Fitting a two-helix minibinder to a Sphingobium methyltransferase

How can a small protein grip a surface where greasy helical side chains lie beside loops and charged groups? It has to cover the hydrocarbon without crowding it, and without stranding a polar group away from water. Our target is a class I SAM-dependent methyltransferase from Sphingobium, and our binder has 73 residues.

The target sequence: MTVPSHAYARPRSSAADYIRFLKAWVRQPKQTASIVPSSPWLGRLMAAQIDPQGGSVLELGGGTGALTREILATGLPRDRLEVVEINQQLARELHAAFHGVRIIQHPAESVSDHAKGGAGTYQVVISGLPILALTPQQQQAILAEAFKLLAPGGSFIQFTYSPRSPFRPKVIEELGLGVRRIGTILRNVPPATVFRVTRAGEES

The starting binder: GMTPEERIEDAPDEPLLTRLLRKIGSVANAISYAIRSGQADKDPAGFERMLRRLERLLDQAQAALDRMNRRAQ

In silico complex, binder last:
Amino acid sequence: MTVPSHAYARPRSSAADYIRFLKAWVRQPKQTASIVPSSPWLGRLMAAQIDPQGGSVLELGGGTGALTREILATGLPRDRLEVVEINQQLARELHAAFHGVRIIQHPAESVSDHAKGGAGTYQVVISGLPILALTPQQQQAILAEAFKLLAPGGSFIQFTYSPRSPFRPKVIEELGLGVRRIGTILRNVPPATVFRVTRAGEES
Amino acid sequence: GMTPEERIEDAPDEPLLTRLLRKIGSVANAISYAIRSGQADKDPAGFERMLRRLERLLDQAQAALDRMNRRAQ
Repeated sequence: MTVPSHAYARPRSSAADYIRFLKAWVRQPKQTASIVPSSPWLGRLMAAQIDPQGGSVLELGGGTGALTREILATGLPRDRLEVVEINQQLARELHAAFHGVRIIQHPAESVSDHAKGGAGTYQVVISGLPILALTPQQQQAILAEAFKLLAPGGSFIQFTYSPRSPFRPKVIEELGLGVRRIGTILRNVPPATVFRVTRAGEES
Repeated sequence: GMTPEERIEDAPDEPLLTRLLRKIGSVANAISYAIRSGQADKDPAGFERMLRRLERLLDQAQAALDRMNRRAQ
């Protein structure tokens, strides 16, 4: 089933729409938040690049498994999904909920040392990490590790609660990467924007 | 106290609108969490302070956007 286009903000959605939505939201946040607290539209947009017949997928920051569920809904076999989650309790919950999915309880900054697939074998990295809260050094380490694992043409997919890229421009430039916004989910509270990171020249 | 997300470091070379939109996202997420966790009910005055802060940031972002639009014309 395709995701309806009205569930996504177009790539050219402006800061004005984001500001207008939040101005309305802040007036009655409890009423609005209870209507759309978590939408599958974000997960579907994040997982849209996955070919269930392709290579392995790596999820960074599995959390409660909401995004994990959407990744598996693509038809990706469970033995081709690995999920990084360092919190012990959340990792146990993921393991119990998603039999056959390997859970990596190591930092994303060293994930290439623990991923079961070798370098260049992953089609997509899906990140739920709070990139805005990370230092430039942490952003660099995570992206470098992910792109060691990603096949040629592979994508790093990230969401954030802002219409602007969460990555420091110097980190992107130094690693030879490019960032594209692929959509904003305005019905999410707070609204979320999805970004695709690729090697320069593959999607530039 | 501020949440860790409310202390996101400003990047000095970024345009003002981008810095404001990132702060807005962080504060909006904190407000949403306070509702989901029940903290908004336990500390109504703190919750109202977060709402007022978001409103001020949104006003600032609107002003920055309006300035950008005038220069683009």

Every structure and binding effect here comes from calculation, not experiment. At the outset, the binder's second helix lies along the target's Ile19, Leu22, Trp25 and Val26, while its first also reaches the loops around Tyr161 and Pro190. Each mutant is compared with the parent, the best design so far.

We begin with G25D+L51F+L58F. The binder's Gly25 grazes the target's Tyr18 and Tyr161, Leu51 rests on Val26 and Pro29, and Leu58 on Ile19, Leu22 and Lys23. The trio greatly weakens predicted binding, and no reliable pose emerges. All three side chains grow, so crowding is plausible, but we cannot single one out.

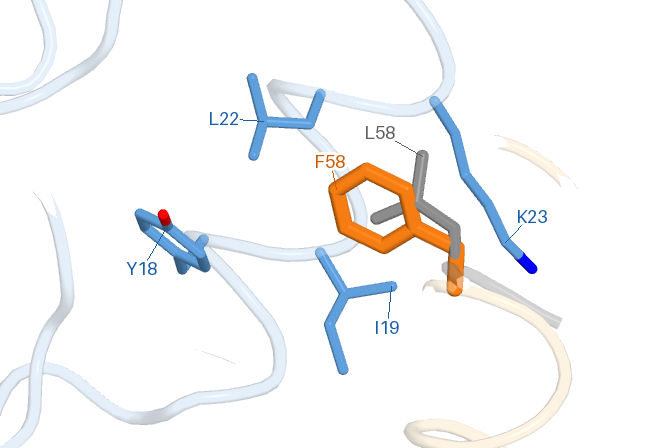
L58F overlaid on the parent's pose near Ile19, Leu22 and Lys23, with the old side chain gray, the new one orange and target residues blue. Throughout, dashed lines are the polar contacts of just the one model drawn; the text goes by what most predictions agree on, which may be fewer bonds.

Next is N29H+L51D, where the binder's Asn29 lies against the target's Tyr161, and Leu51 against Val26 and Pro29. Once these are in the sequence, predicted affinity is far higher. The pose shifts: His29 hydrogen-bonds to the target's Gly128 backbone and packs against Pro130 and Phe159, while the binder's Arg22 finds the Tyr161 backbone. Asp51 hardly makes contact. Histidine, both flat and polar, is the likelier contributor, though it is not tested alone. This mutant becomes the parent.

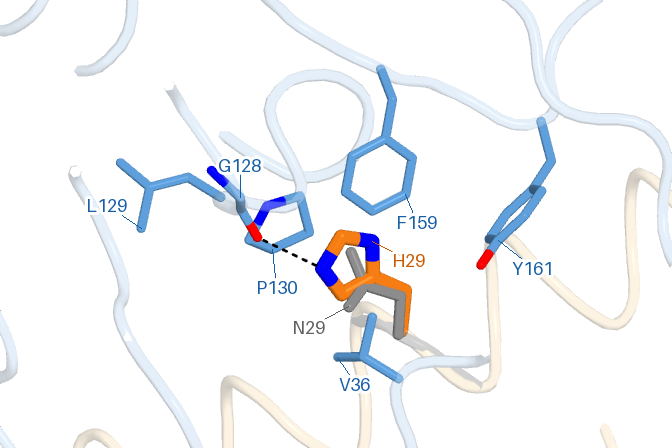
N29H, with the old binder overlaid on the new pose, near the target's Gly128, Pro130 and Phe159.

In I35V+E55R, the binder's Ile35 starts on the target's Pro29 and Lys30, and Glu55 on Val26. If you make these substitutions, predicted binding stays about level. The shorter valine loses Pro29, while arginine adds a hydrogen bond to the Val26 backbone, so loss and gain may cancel. We keep the parent.

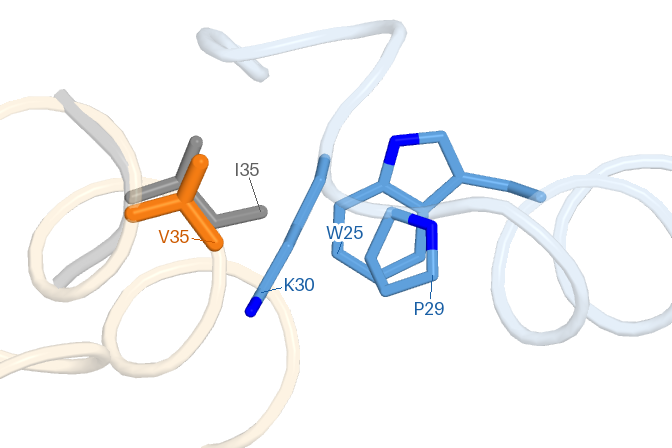
I35V beside the target's Trp25, Pro29 and Lys30.

E6D+S32F changes the binder's Glu6, which has no lasting contact, and Ser32, which hydrogen-bonds to the target's Ala33 backbone. The pair leaves the modelled hold far looser, with no convincing pose. Phenylalanine cannot make that bond and probably needs more room than the loop allows.

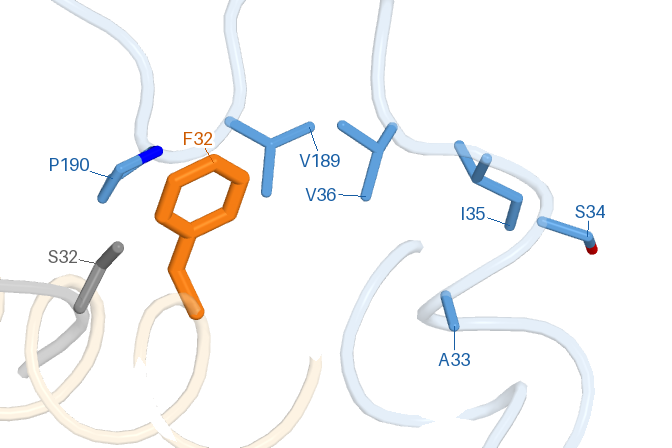
S32F beside the target's Ala33, Ser34, Ile35 and Val36.

Now consider E6D+S26N+S37T. Besides the distant Glu6, this changes the binder's Ser26, which skims the target's Leu132, Tyr161 and Ser162, and Ser37, which touches Ile86. Together they leave predicted binding essentially unchanged. Thr37 keeps Ile86, and Asn26 adds hydrogen bonds to Thr160 and the Tyr161 backbone, perhaps merely replacing bonds to water. The parent stays, and E6D looks tolerable, which points to S32F in the previous mutant.

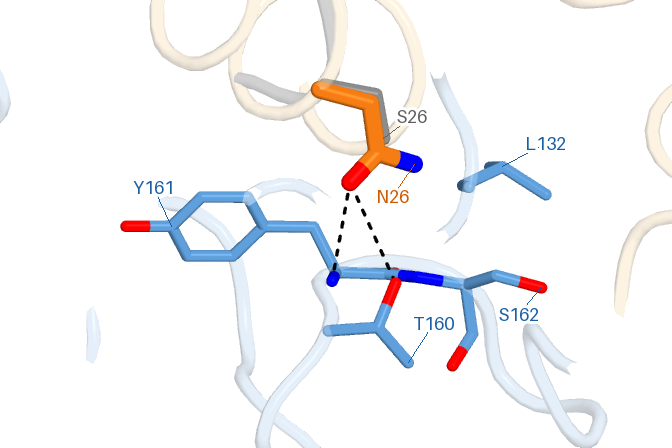
S26N beside the target's Leu132, Thr160, Tyr161 and Ser162.

In D51A+L58Y+N69W, the binder's Asp51 brushes the target's Val26 and Pro29, Leu58 sits on Ile19, Leu22 and Lys23, and Asn69 just reaches Arg10. With these installed, predicted affinity is much lower, and the pose is uncertain. A ring replacing the closely packed Leu58 is one suspect.

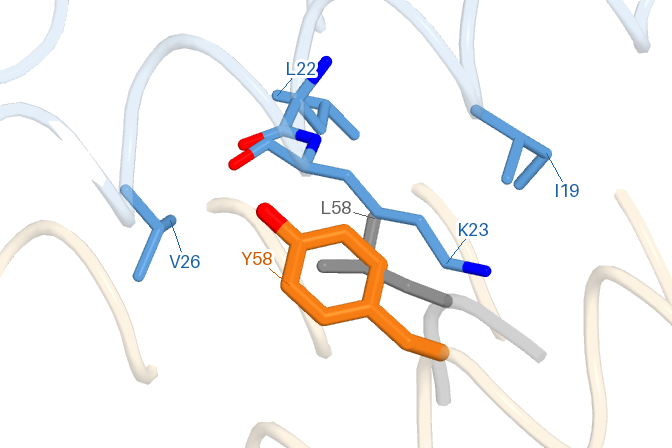
L58Y beside the target's Ile19, Leu22, Lys23 and Val26.

Take G25D+L54M+A61S. The binder's Gly25 lies close to the target's Tyr18, Tyr161 and Pro190, Leu54 covers Trp25 and Val26, and Ala61 meets Ile19. Make these changes and computed binding drops sharply, leaving no dependable pose. Aspartate and serine would bring polar groups against hydrocarbon, which could be costly.

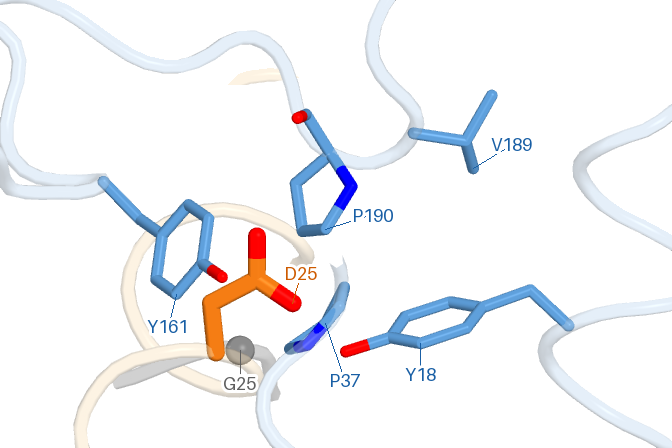
G25D overlaid on the parent's pose near the target's Tyr18, Tyr161 and Pro190.

Q62E+A72V alters the binder's Gln62, which leans on the target's Ile19 and Lys23, and Ala72, which grazes Arg10. The predicted hold remains about as it was. Glu62 and the binder's Asp59 both form salt bridges with Lys23, but the Ile19 contact goes, and Val72 finds no steady partner. Exposed ion pairs often add little, since water already satisfies their charges. The parent stands.

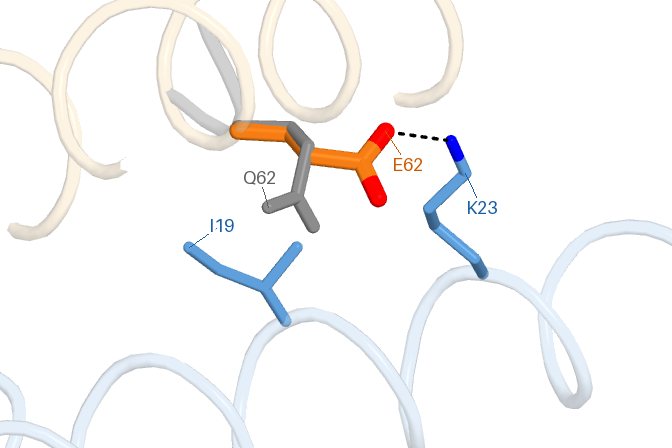
Q62E beside the target's Ile19 and Lys23.

E6D+L58Y pairs two familiar substitutions, at the binder's noncontacting Glu6 and at Leu58, seated on the target's Ile19, Leu22 and Lys23. This greatly weakens predicted binding. Tyr58 no longer touches Leu22, and the binder's Ala28, Glu55 and Ala61 lose their contacts with Leu22, Val26 and Ile19, respectively. Since Asp6 stays off the interface, tyrosine is the probable cause, its rigid ring perhaps propping the helices apart.

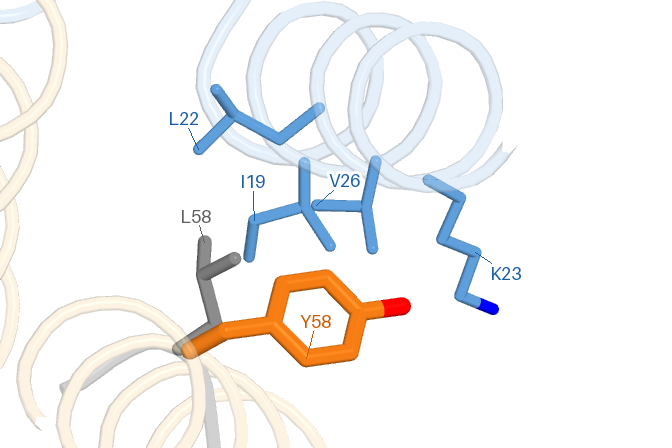
L58Y among the target's Ile19, Leu22, Lys23 and Val26.

In R22K+G25K, the binder's Arg22 starts out bonded to the target's Tyr161 backbone and lying along Tyr161, Pro163 and Pro191, with Gly25 near Tyr18, Tyr161 and Pro190. With both lysines present, expected affinity is far lower, and no credible pose appears. Lysine keeps arginine's charge but lacks its flat guanidinium group, and at position 25 it may simply not fit.

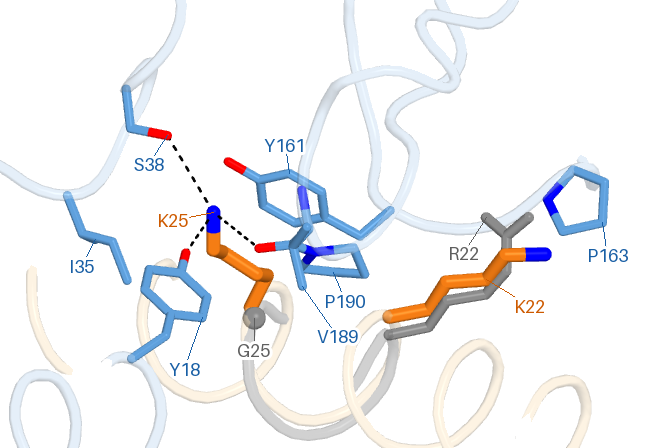
R22K+G25K beside the target's Tyr18, Tyr161, Pro163 and Pro190.

Then comes P15A+D51L+E55Q. The binder's Pro15 has no steady contact, Asp51 barely reaches the target's Val26 and Pro29, and Glu55 rests on Val26. If you make these substitutions, predicted binding goes up. The restored Leu51 packs on Val26 and Pro29 again, Gln55 keeps Val26, and Ala15 remains off the interface. The binder's Leu65 also gains Arg12, while Thr18 loses Pro191. Removing two negative charges beside a greasy patch plausibly helps, although the credit is shared. This is our new parent.

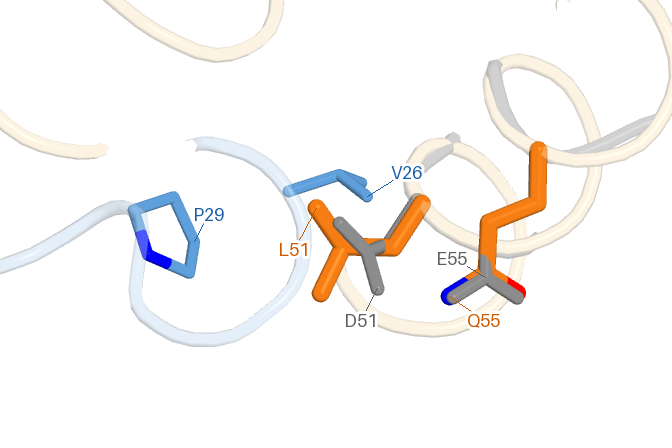
D51L+E55Q beside the target's Val26 and Pro29.

D59G+A61R changes the binder's Asp59, in glancing contact with the target's Lys23, and Ala61, tucked against Ile19. It leaves the computed hold far looser, without a trustworthy pose. Arginine may be too large here, and glycine may destabilize the helix.

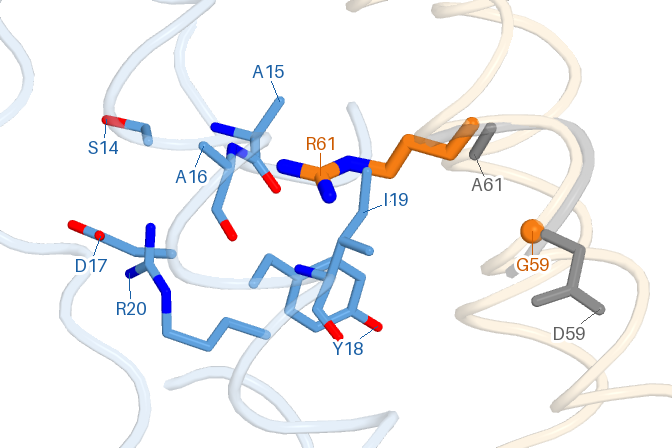
D59G+A61R overlaid on the parent's pose near the target's Ala15, Ala16 and Ile19.

In I35M+A61M+Q62W, the binder's Ile35 contacts the target's Pro29 and Lys30, Ala61 contacts Ile19, and Gln62 hydrogen-bonds to Lys23. The combination severely weakens predicted binding, and no pose is well supported. Added bulk at neighboring positions 61 and 62 may push the helix away from Ile19.

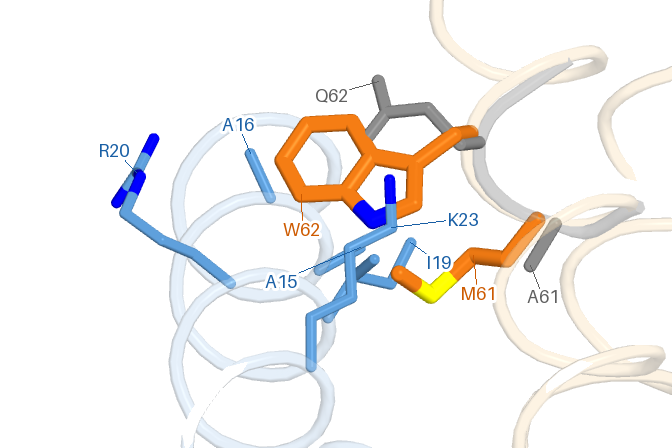
A61M+Q62W overlaid on the parent's pose near the target's Ala16, Ile19 and Lys23.

Turn to R36S+L51W+N69Q. The binder's Arg36 forms a salt bridge with the target's Glu85, bonds through its backbone to Asn87, and packs on Ala33, Ser34, Asn87 and Leu90. Leu51 covers Val26 and Pro29, and Asn69 skims Arg12. Once these are in, predicted affinity is much lower. Ser36 keeps only Asn87, and the binder's Ser32 loses its bond to Ala33. Trp51 adds contact with Trp25, while Gln69 has no steady partner. Losing arginine's reach and charge seems the likeliest cost.

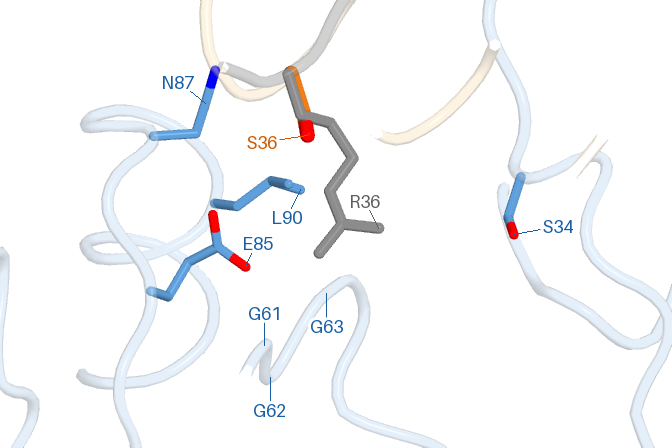
R36S beside the target's Ser34, Glu85, Asn87 and Leu90.

With A28G+A30F+L54A, we change the binder's Ala28, on the target's Leu22, Ala30, near Pro130 and Ala133, and Leu54, on Trp25 and Val26. Make these substitutions and predicted binding goes down. Gly28 loses Leu22 and Ala54 only grazes Val26. Phe30 packs on Ala133, apparently too little to offset the thinner cover on the target's helix.

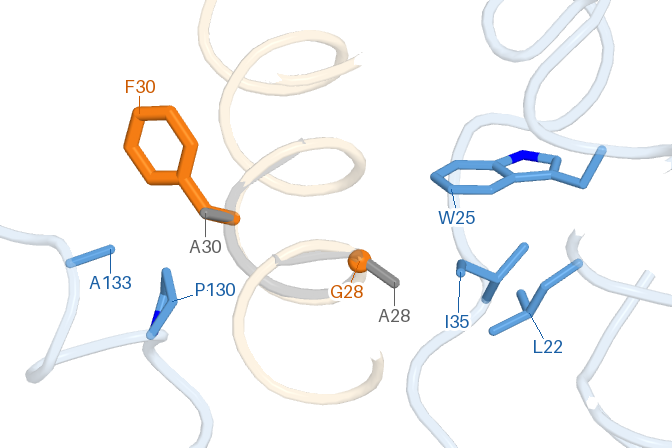
A28G+A30F beside the target's Leu22, Trp25, Pro130 and Ala133.

R22V+G25A+R36T replaces the binder's Arg22, bonded to the target's Tyr161 backbone, Gly25, near Tyr161 and Pro190, and Arg36, paired with Glu85. It leaves the predicted hold far looser. Val22 loses the hydrogen bond and the contacts with Pro163 and Pro191, and Thr36 loses the salt bridge. Ala25 does pack on Tyr161 and Pro190, so the missing arginines offer the more evident explanation.

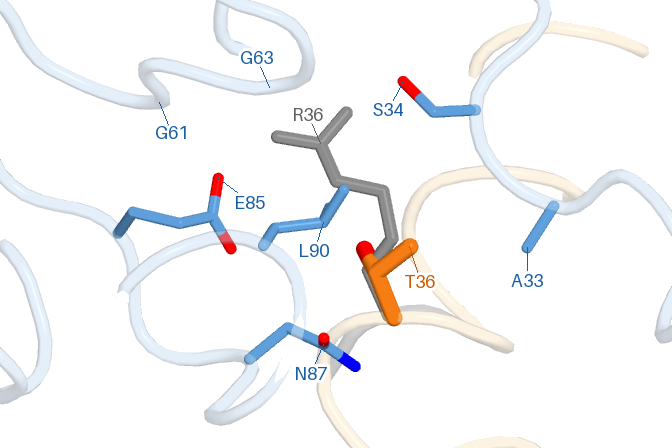
R36T beside the target's Ala33, Glu85, Asn87 and Leu90.

The best design overall carries P15A+N29H+E55Q, with Leu51 back as it began. It has a confidently modelled interface and is predicted to bind far better than the start.

Its sequence: GMTPEERIEDAPDEALLTRLLRKIGSVAHAISYAIRSGQADKDPAGFERMLRRLQRLLDQAQAALDRMNRRAQ

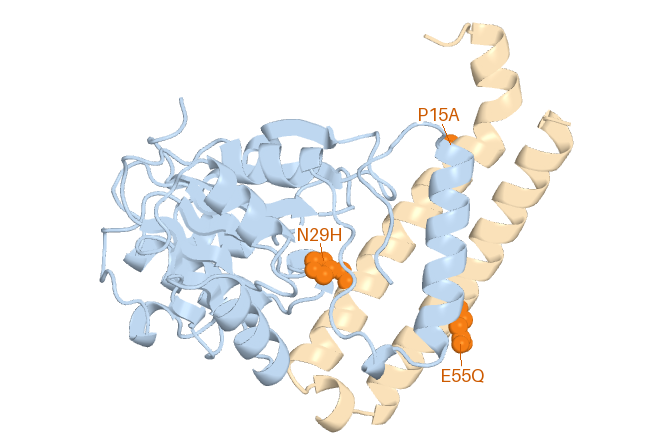
The final complex, with the target pale blue, the binder pale orange and side chains that differ from the start as orange spheres.

So what does this target want? Along its helix, from Ile19 to Val26 and on to Pro29, the predictions favor close aliphatic packing from binder leucines 51, 54 and 58 and alanines 28 and 61, with neutral Gln55 alongside. At its loops, they favor side chains that pack and make polar contacts at once: the binder's His29 at Gly128 and Pro130, Arg22 at Tyr161, and Arg36 reaching to Glu85. The binder's small Ser32 supplies a bond to the Ala33 backbone.

The predictions disfavor rings at binder positions 32 and 58, bulk at 61, charged replacements for Gly25, and shortening either arginine. Because substitutions come in groups, these remain inferences, firmest for tyrosine at 58. Extra polar contacts from positions 26, 55 and 62 bring no clear predicted gain, so the models favor preserving the fit over simply adding bonds.